# Refining an antibody Fv against holo-[acyl-carrier-protein] synthase

The target is holo-[acyl-carrier-protein] synthase from Paramagnetospirillum magneticum.

Target sequence: MIIGLGNDLVDIRRIEDSLERFGERFIAKVFTEAERATAERRSGRARSGAYAKRFAAKEALVKALGKDGVSWRDIEVANDGDGRPFLSLSGGAAALLARRIPAGMIARLHLSLSDDYPLAQAVVIVEAQPA

Starting Fv, with heavy (HC) and light (LC) chains each numbered sequentially: VH: QITLKESGPTLVKPTQTLTLTCTFSGFSLSTRGVTVSWIRQPPGKALEWLALIFHNDKQRNNPSLKSRLTVTKDTSKNQVVLTMTNMDPVDTATYYCARSTRDVDLDYWGQGTLVTVSS VL: DIQMTQSPSSLSTSVGDRVTITCRASQGIIDYLAWYQQKPGKAPKLLIYEASILASGVASRFSGSGSGTDFTFTISSLQPEDVATYFCQQYYLGIQTFGQGTKLEIK

Every structure and binding effect here is a prediction model's presumably reasonable guess, not a measurement.

## Variant 1

HC Phe54Met + LC Ile53Trp + LC Leu93Tyr probably leaves predicted binding just as tight. HC Met54 gives up packing against target Asp17, and LC Tyr93 keeps target Arg14 but loses Phe26 and Phe55. New hydrogen bonds to target Glu20 and Arg14 may compensate. The starting Fv remains the baseline.

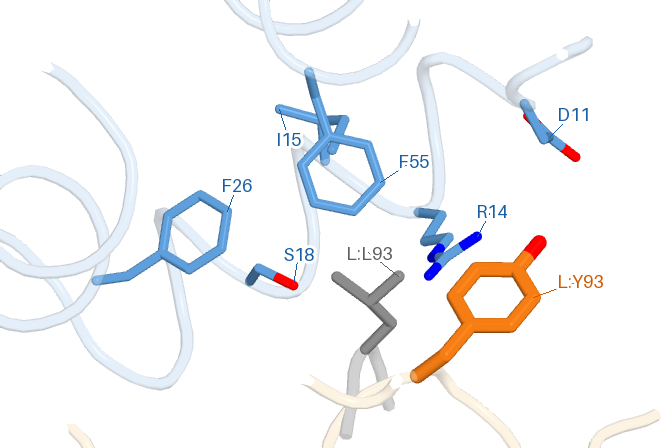
LC Leu93Tyr near target Arg14, Phe26 and Phe55, with the old side chain gray, the new orange and the target blue. The close-ups each come from a single predicted structure, whose polar contacts are dashed; the discussion ignores those that don't recur across predictions.

## Variant 2

Relative to the baseline, HC Thr101Asp + HC Asp103Phe is predicted to bind slightly worse. HC Asp101 retains the backbone hydrogen bond to target Arg21. HC Phe103 trades a salt bridge with target Arg25 for packing, perhaps a poor exchange beside a charged group.

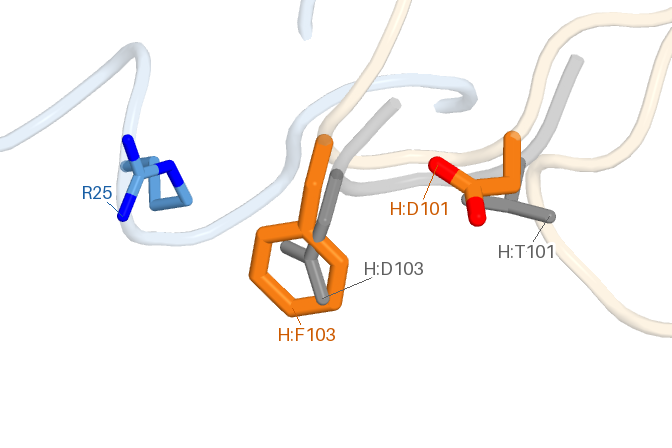
HC Thr101Asp + HC Asp103Phe beside target Arg25.

## Variant 3

The model suggests that HC Arg32Lys + HC Ser100Asp + LC Tyr32Phe leaves affinity far lower. In the baseline, HC Arg32 pairs with target Glu20, and LC Tyr32 lies against target Phe22, Phe26 and Lys29. The variant cannot be placed reliably, so contacts cannot identify the cause.

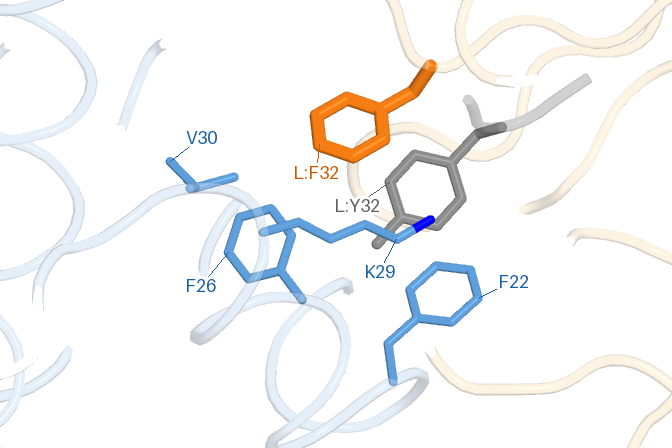
LC Tyr32Phe among target Phe22, Phe26, Lys29 and Val30.

## Variant 4

For HC His55Arg + HC Val104Tyr + LC Tyr92Lys, predicted affinity falls below the baseline's. HC Arg55 loses target Glu20, while HC Tyr104 replaces a backbone hydrogen bond to target Arg21 with packing. LC Lys92 leaves target Phe55 and pairs with Glu59. The whole Fv shifts, possibly to accommodate the larger tyrosine.

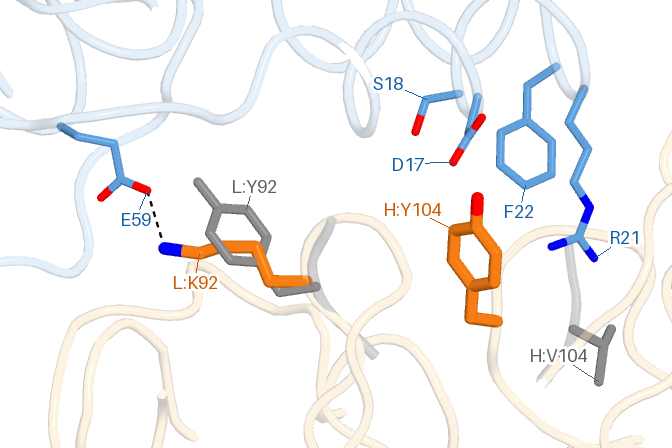
HC Val104Tyr + LC Tyr92Lys near target Arg21, Phe22 and Glu59, with the old binder superposed on the new pose.

## Variant 5

The HC His55Arg + HC Asp103Glu variant is expected to gain a little affinity and becomes the baseline. HC Arg55 turns a hydrogen bond with target Glu20 into a salt bridge, taking over from HC Arg32. That pairing may outweigh the bridge to target Arg25 lost at HC 103.

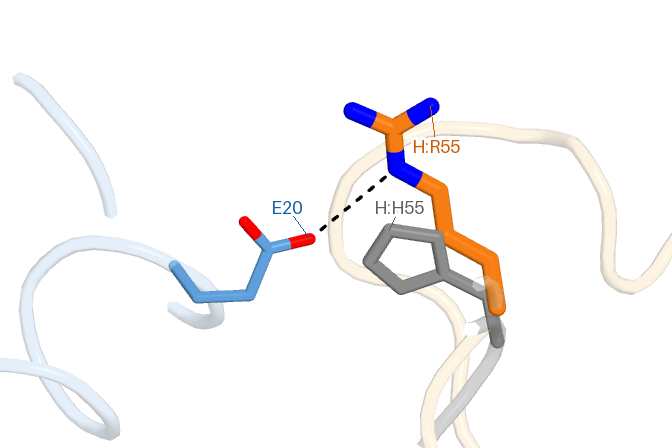
HC His55Arg beside target Glu20.

## Variant 6

HC Gly33Tyr + HC Thr35Asp probably leaves the modelled Fv binding far less tightly. HC Asp35 gains a salt bridge to target Arg21, but HC Thr101 and Val104 lose their backbone hydrogen bonds to it, and HC Arg55 loses its bridge. HC Tyr33 finds no stable partner; its bulk may disturb a spot where glycine fits.

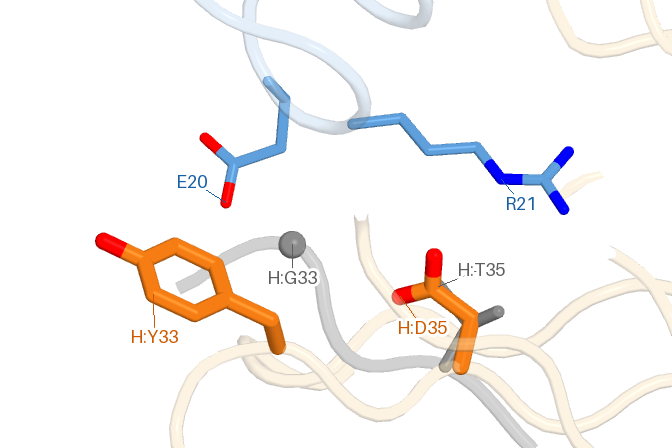
HC Gly33Tyr + HC Thr35Asp near target Glu20 and Arg21.

## Variant 7

Relative to the baseline, HC Asp105Asn + LC Ile53Arg + LC Ile95Leu is predicted to bind better, and all three carry forward. HC Asn105 holds target Arg21 by a hydrogen bond instead of a salt bridge, LC Arg53 puts positive charge near target Arg25, and LC 95 still only grazes target Arg14. None of this obviously explains the gain. Added packing may contribute: HC Glu103 on target Arg25, and LC Leu93 on target Phe26.

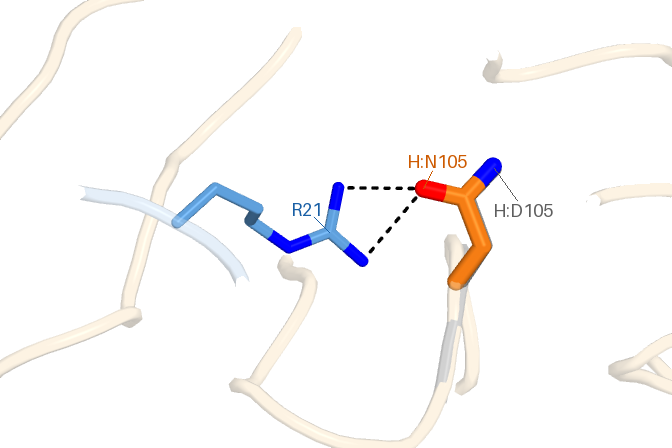
HC Asp105Asn beside target Arg21.

## Variant 8

The model suggests that HC Leu29Met + HC Arg32Pro + LC Leu95Ile leaves affinity about where it was, so the baseline stands. These positions at most brush the target beforehand and make no lasting contact afterward, so presumably little is at stake.

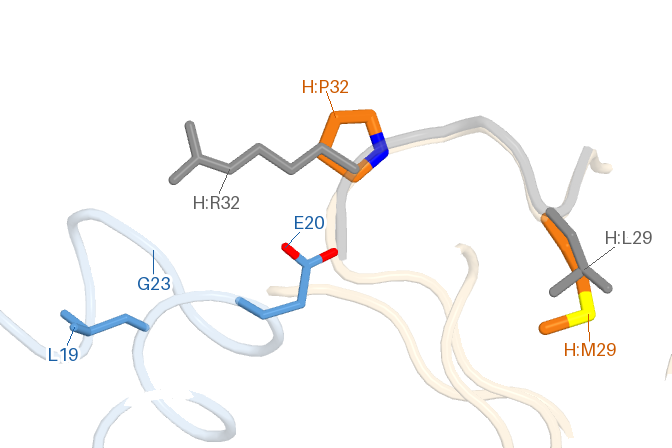
HC Leu29Met + HC Arg32Pro with target Leu19, Glu20 and Gly23.

## Variant 9

For HC Asn105Asp + LC Leu95Ile, predicted affinity is diminished. These reversions restore the salt bridge to target Arg21 and remove a glancing contact with Arg14. HC Val104 also loses its backbone hydrogen bond to target Arg21, which may cost more than the bridge returns.

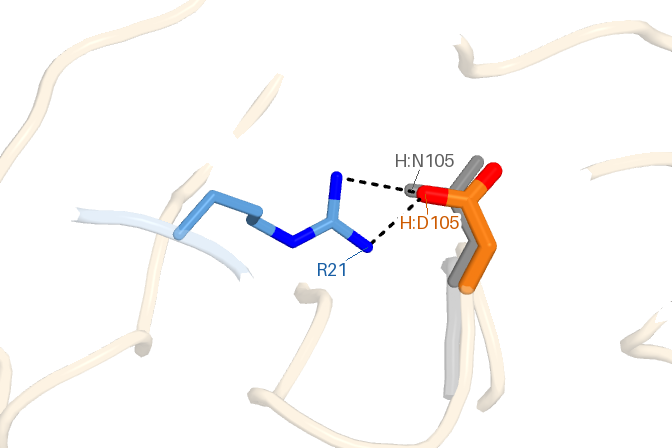
HC Asn105Asp beside target Arg21.

## Variant 10

The HC Glu103Asp + LC Tyr32Leu + LC Leu95Val variant is expected to lose affinity. HC Asp103 adds a salt bridge and a backbone hydrogen bond to target Arg25. However, LC Leu32 loses target Phe26 while keeping Phe22 and Lys29, suggesting that tyrosine covers this patch better.

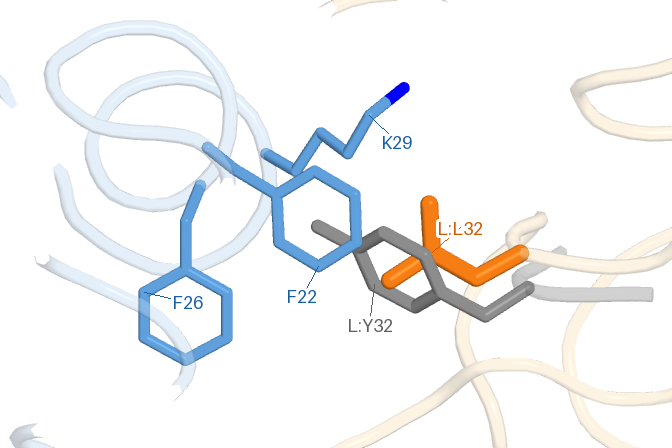
LC Tyr32Leu among target Phe22, Phe26 and Lys29.

## Variant 11

HC Arg32Pro + HC Glu103Asp + LC Leu95Ile probably leaves predicted binding just as tight, and is not kept. HC Asp103 exchanges packing for a salt bridge with target Arg25, while the other mutations shed marginal contacts. Either acid seems acceptable here.

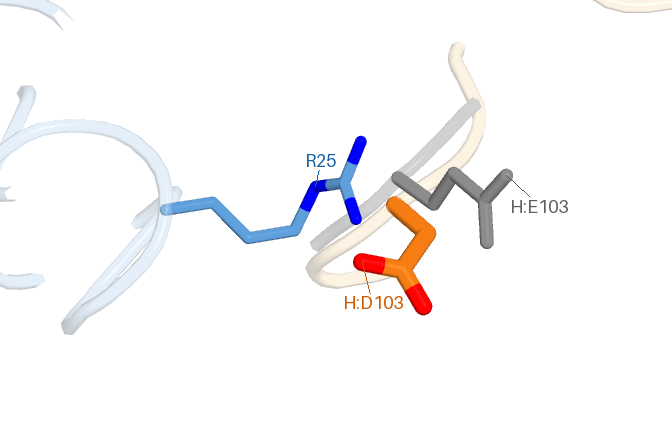
HC Glu103Asp beside target Arg25.

## Variant 12

Relative to the baseline, HC Ser100Ala + HC Asn105Glu is predicted to bind about the same, and is set aside. HC 100 still just skims target Arg21. HC Glu105 replaces the hydrogen bond to that arginine with a salt bridge, but HC Thr101 loses its backbone bond there, perhaps cancelling any benefit.

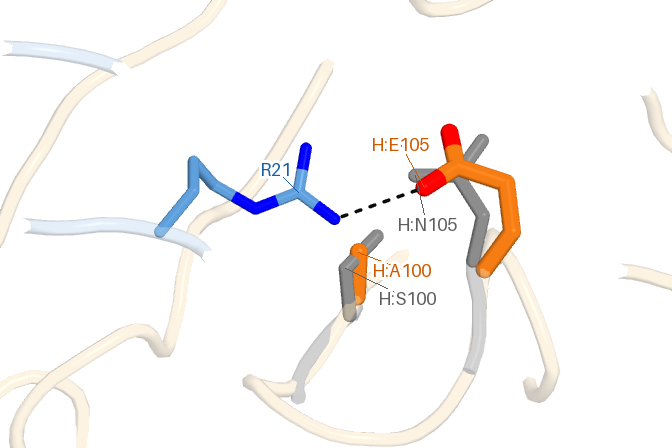
HC Ser100Ala + HC Asn105Glu beside target Arg21.

## Variant 13

The model suggests that HC Leu29Met + HC Asn56Ser + HC Leu106Met raises affinity, making this the new baseline. Where asparagine had no stable contact, HC Ser56 hydrogen-bonds to target Glu20 through both backbone and side chain, and HC Lys58 replaces HC Arg55 as that glutamate's salt-bridge partner. A short hydroxyl side chain suits a carboxylate and is the likeliest contributor, though the methionines, neither in regular contact, could act indirectly.

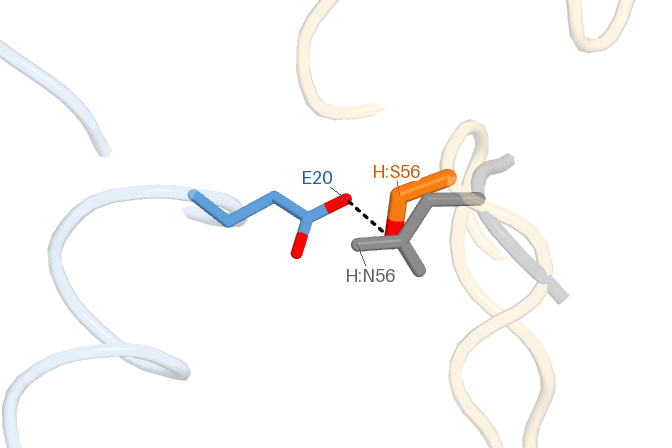
HC Asn56Ser beside target Glu20.

## Variant 14

For HC Val104Glu + HC Asn105Gln + LC Tyr92Arg, predicted affinity is roughly retained, and the baseline stays. Both HC positions preserve their hydrogen bonds to target Arg21. Replacing a loosely engaged tyrosine, LC Arg92 rests on target Phe55 and pairs with Glu59, but repulsion from target Arg14 may offset this.

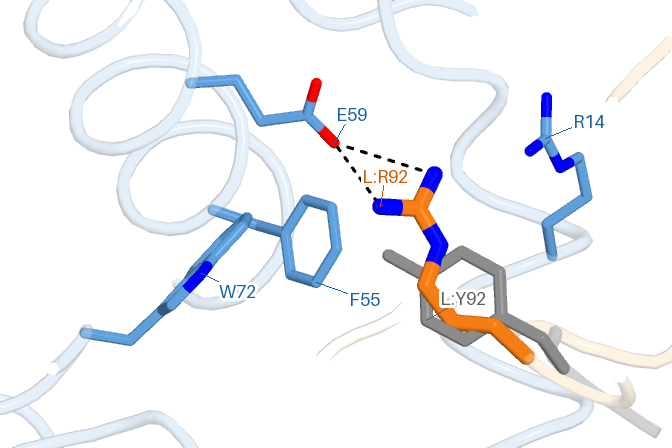
LC Tyr92Arg among target Arg14, Phe55, Glu59 and Trp72.

## Variant 15

The HC Asn105Asp + LC Tyr92His variant is expected to keep about the baseline's affinity and is not adopted. LC His92 settles more closely against target Phe55, and HC Asp105 restores the salt bridge to target Arg21. Unlike in variant 9, HC Val104 keeps its backbone bond, which may explain why aspartate is tolerated.

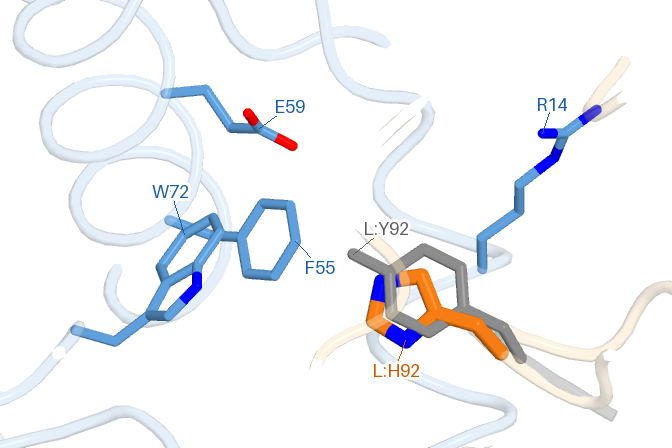
LC Tyr92His among target Arg14, Phe55, Glu59 and Trp72.

## Variant 16

HC Gly33Glu + HC Glu103Tyr probably leaves the modelled Fv binding less tightly. HC Tyr103 maintains packing against target Arg25, but HC Glu33 presses a negative charge against target Glu20. Backbone hydrogen bonds from HC Ser56, Thr101 and Val104 disappear. As in variant 6, replacing the glycine may crowd the site.

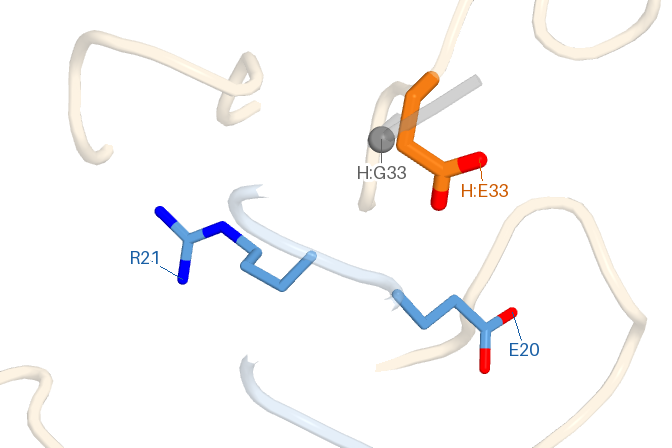
HC Gly33Glu near target Glu20 and Arg21.

## The final design

Variant 13 is the best overall, with predicted binding far better than the start. It carries HC Leu29Met + His55Arg + Asn56Ser + Asp103Glu + Asp105Asn + Leu106Met and LC Ile53Arg + Ile95Leu.

Final sequence: VH: QITLKESGPTLVKPTQTLTLTCTFSGFSMSTRGVTVSWIRQPPGKALEWLALIFRSDKQRNNPSLKSRLTVTKDTSKNQVVLTMTNMDPVDTATYYCARSTREVNMDYWGQGTLVTVSS VL: DIQMTQSPSSLSTSVGDRVTITCRASQGIIDYLAWYQQKPGKAPKLLIYEASRLASGVASRFSGSGSGTDFTFTISSLQPEDVATYFCQQYYLGLQTFGQGTKLEIK

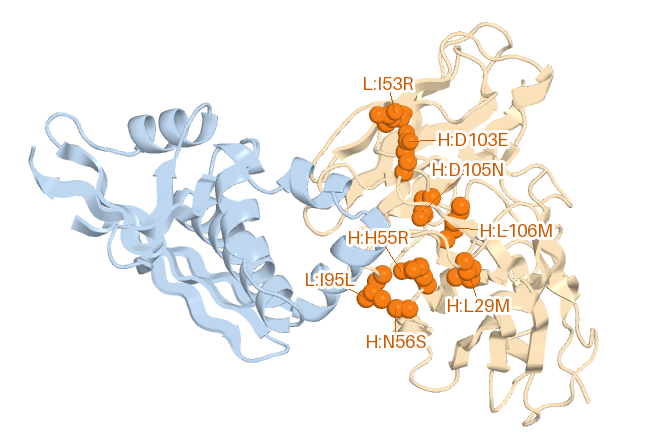
The final complex, with the target pale blue, the binder pale orange and mutated side chains as orange spheres.

## What this target wants

The predictions favor a polar heavy-chain surface against the target helix bearing Asp17, Glu20 and Arg21. The two acids suit a small hydrogen-bond donor at HC 56, basic residues at HC 58 and 60, and packing from HC Phe54. Target Arg21 takes backbone hydrogen bonds from HC 101 and 104, plus a polar side chain at HC 105, where asparagine serves well and a salt bridge brings no evident advantage.

On the light chain, they favor Tyr32 and Tyr91 over the aromatic patch around target Phe22, with hydrophobic LC Ile30 and Leu93 against target Trp72 and Phe55. Acids at LC 31, LC 50 and HC 103 complement the basic pair of target Arg25 and Lys29. LC 92 tolerates some variety.

The predictions argue against enlarging HC Gly33, replacing LC Tyr32, or putting aromatics at HC 103 or 104, although none was tested alone. Above all, they favor preserving the backbone hydrogen bonds to target Arg21 over adding salt bridges at their expense.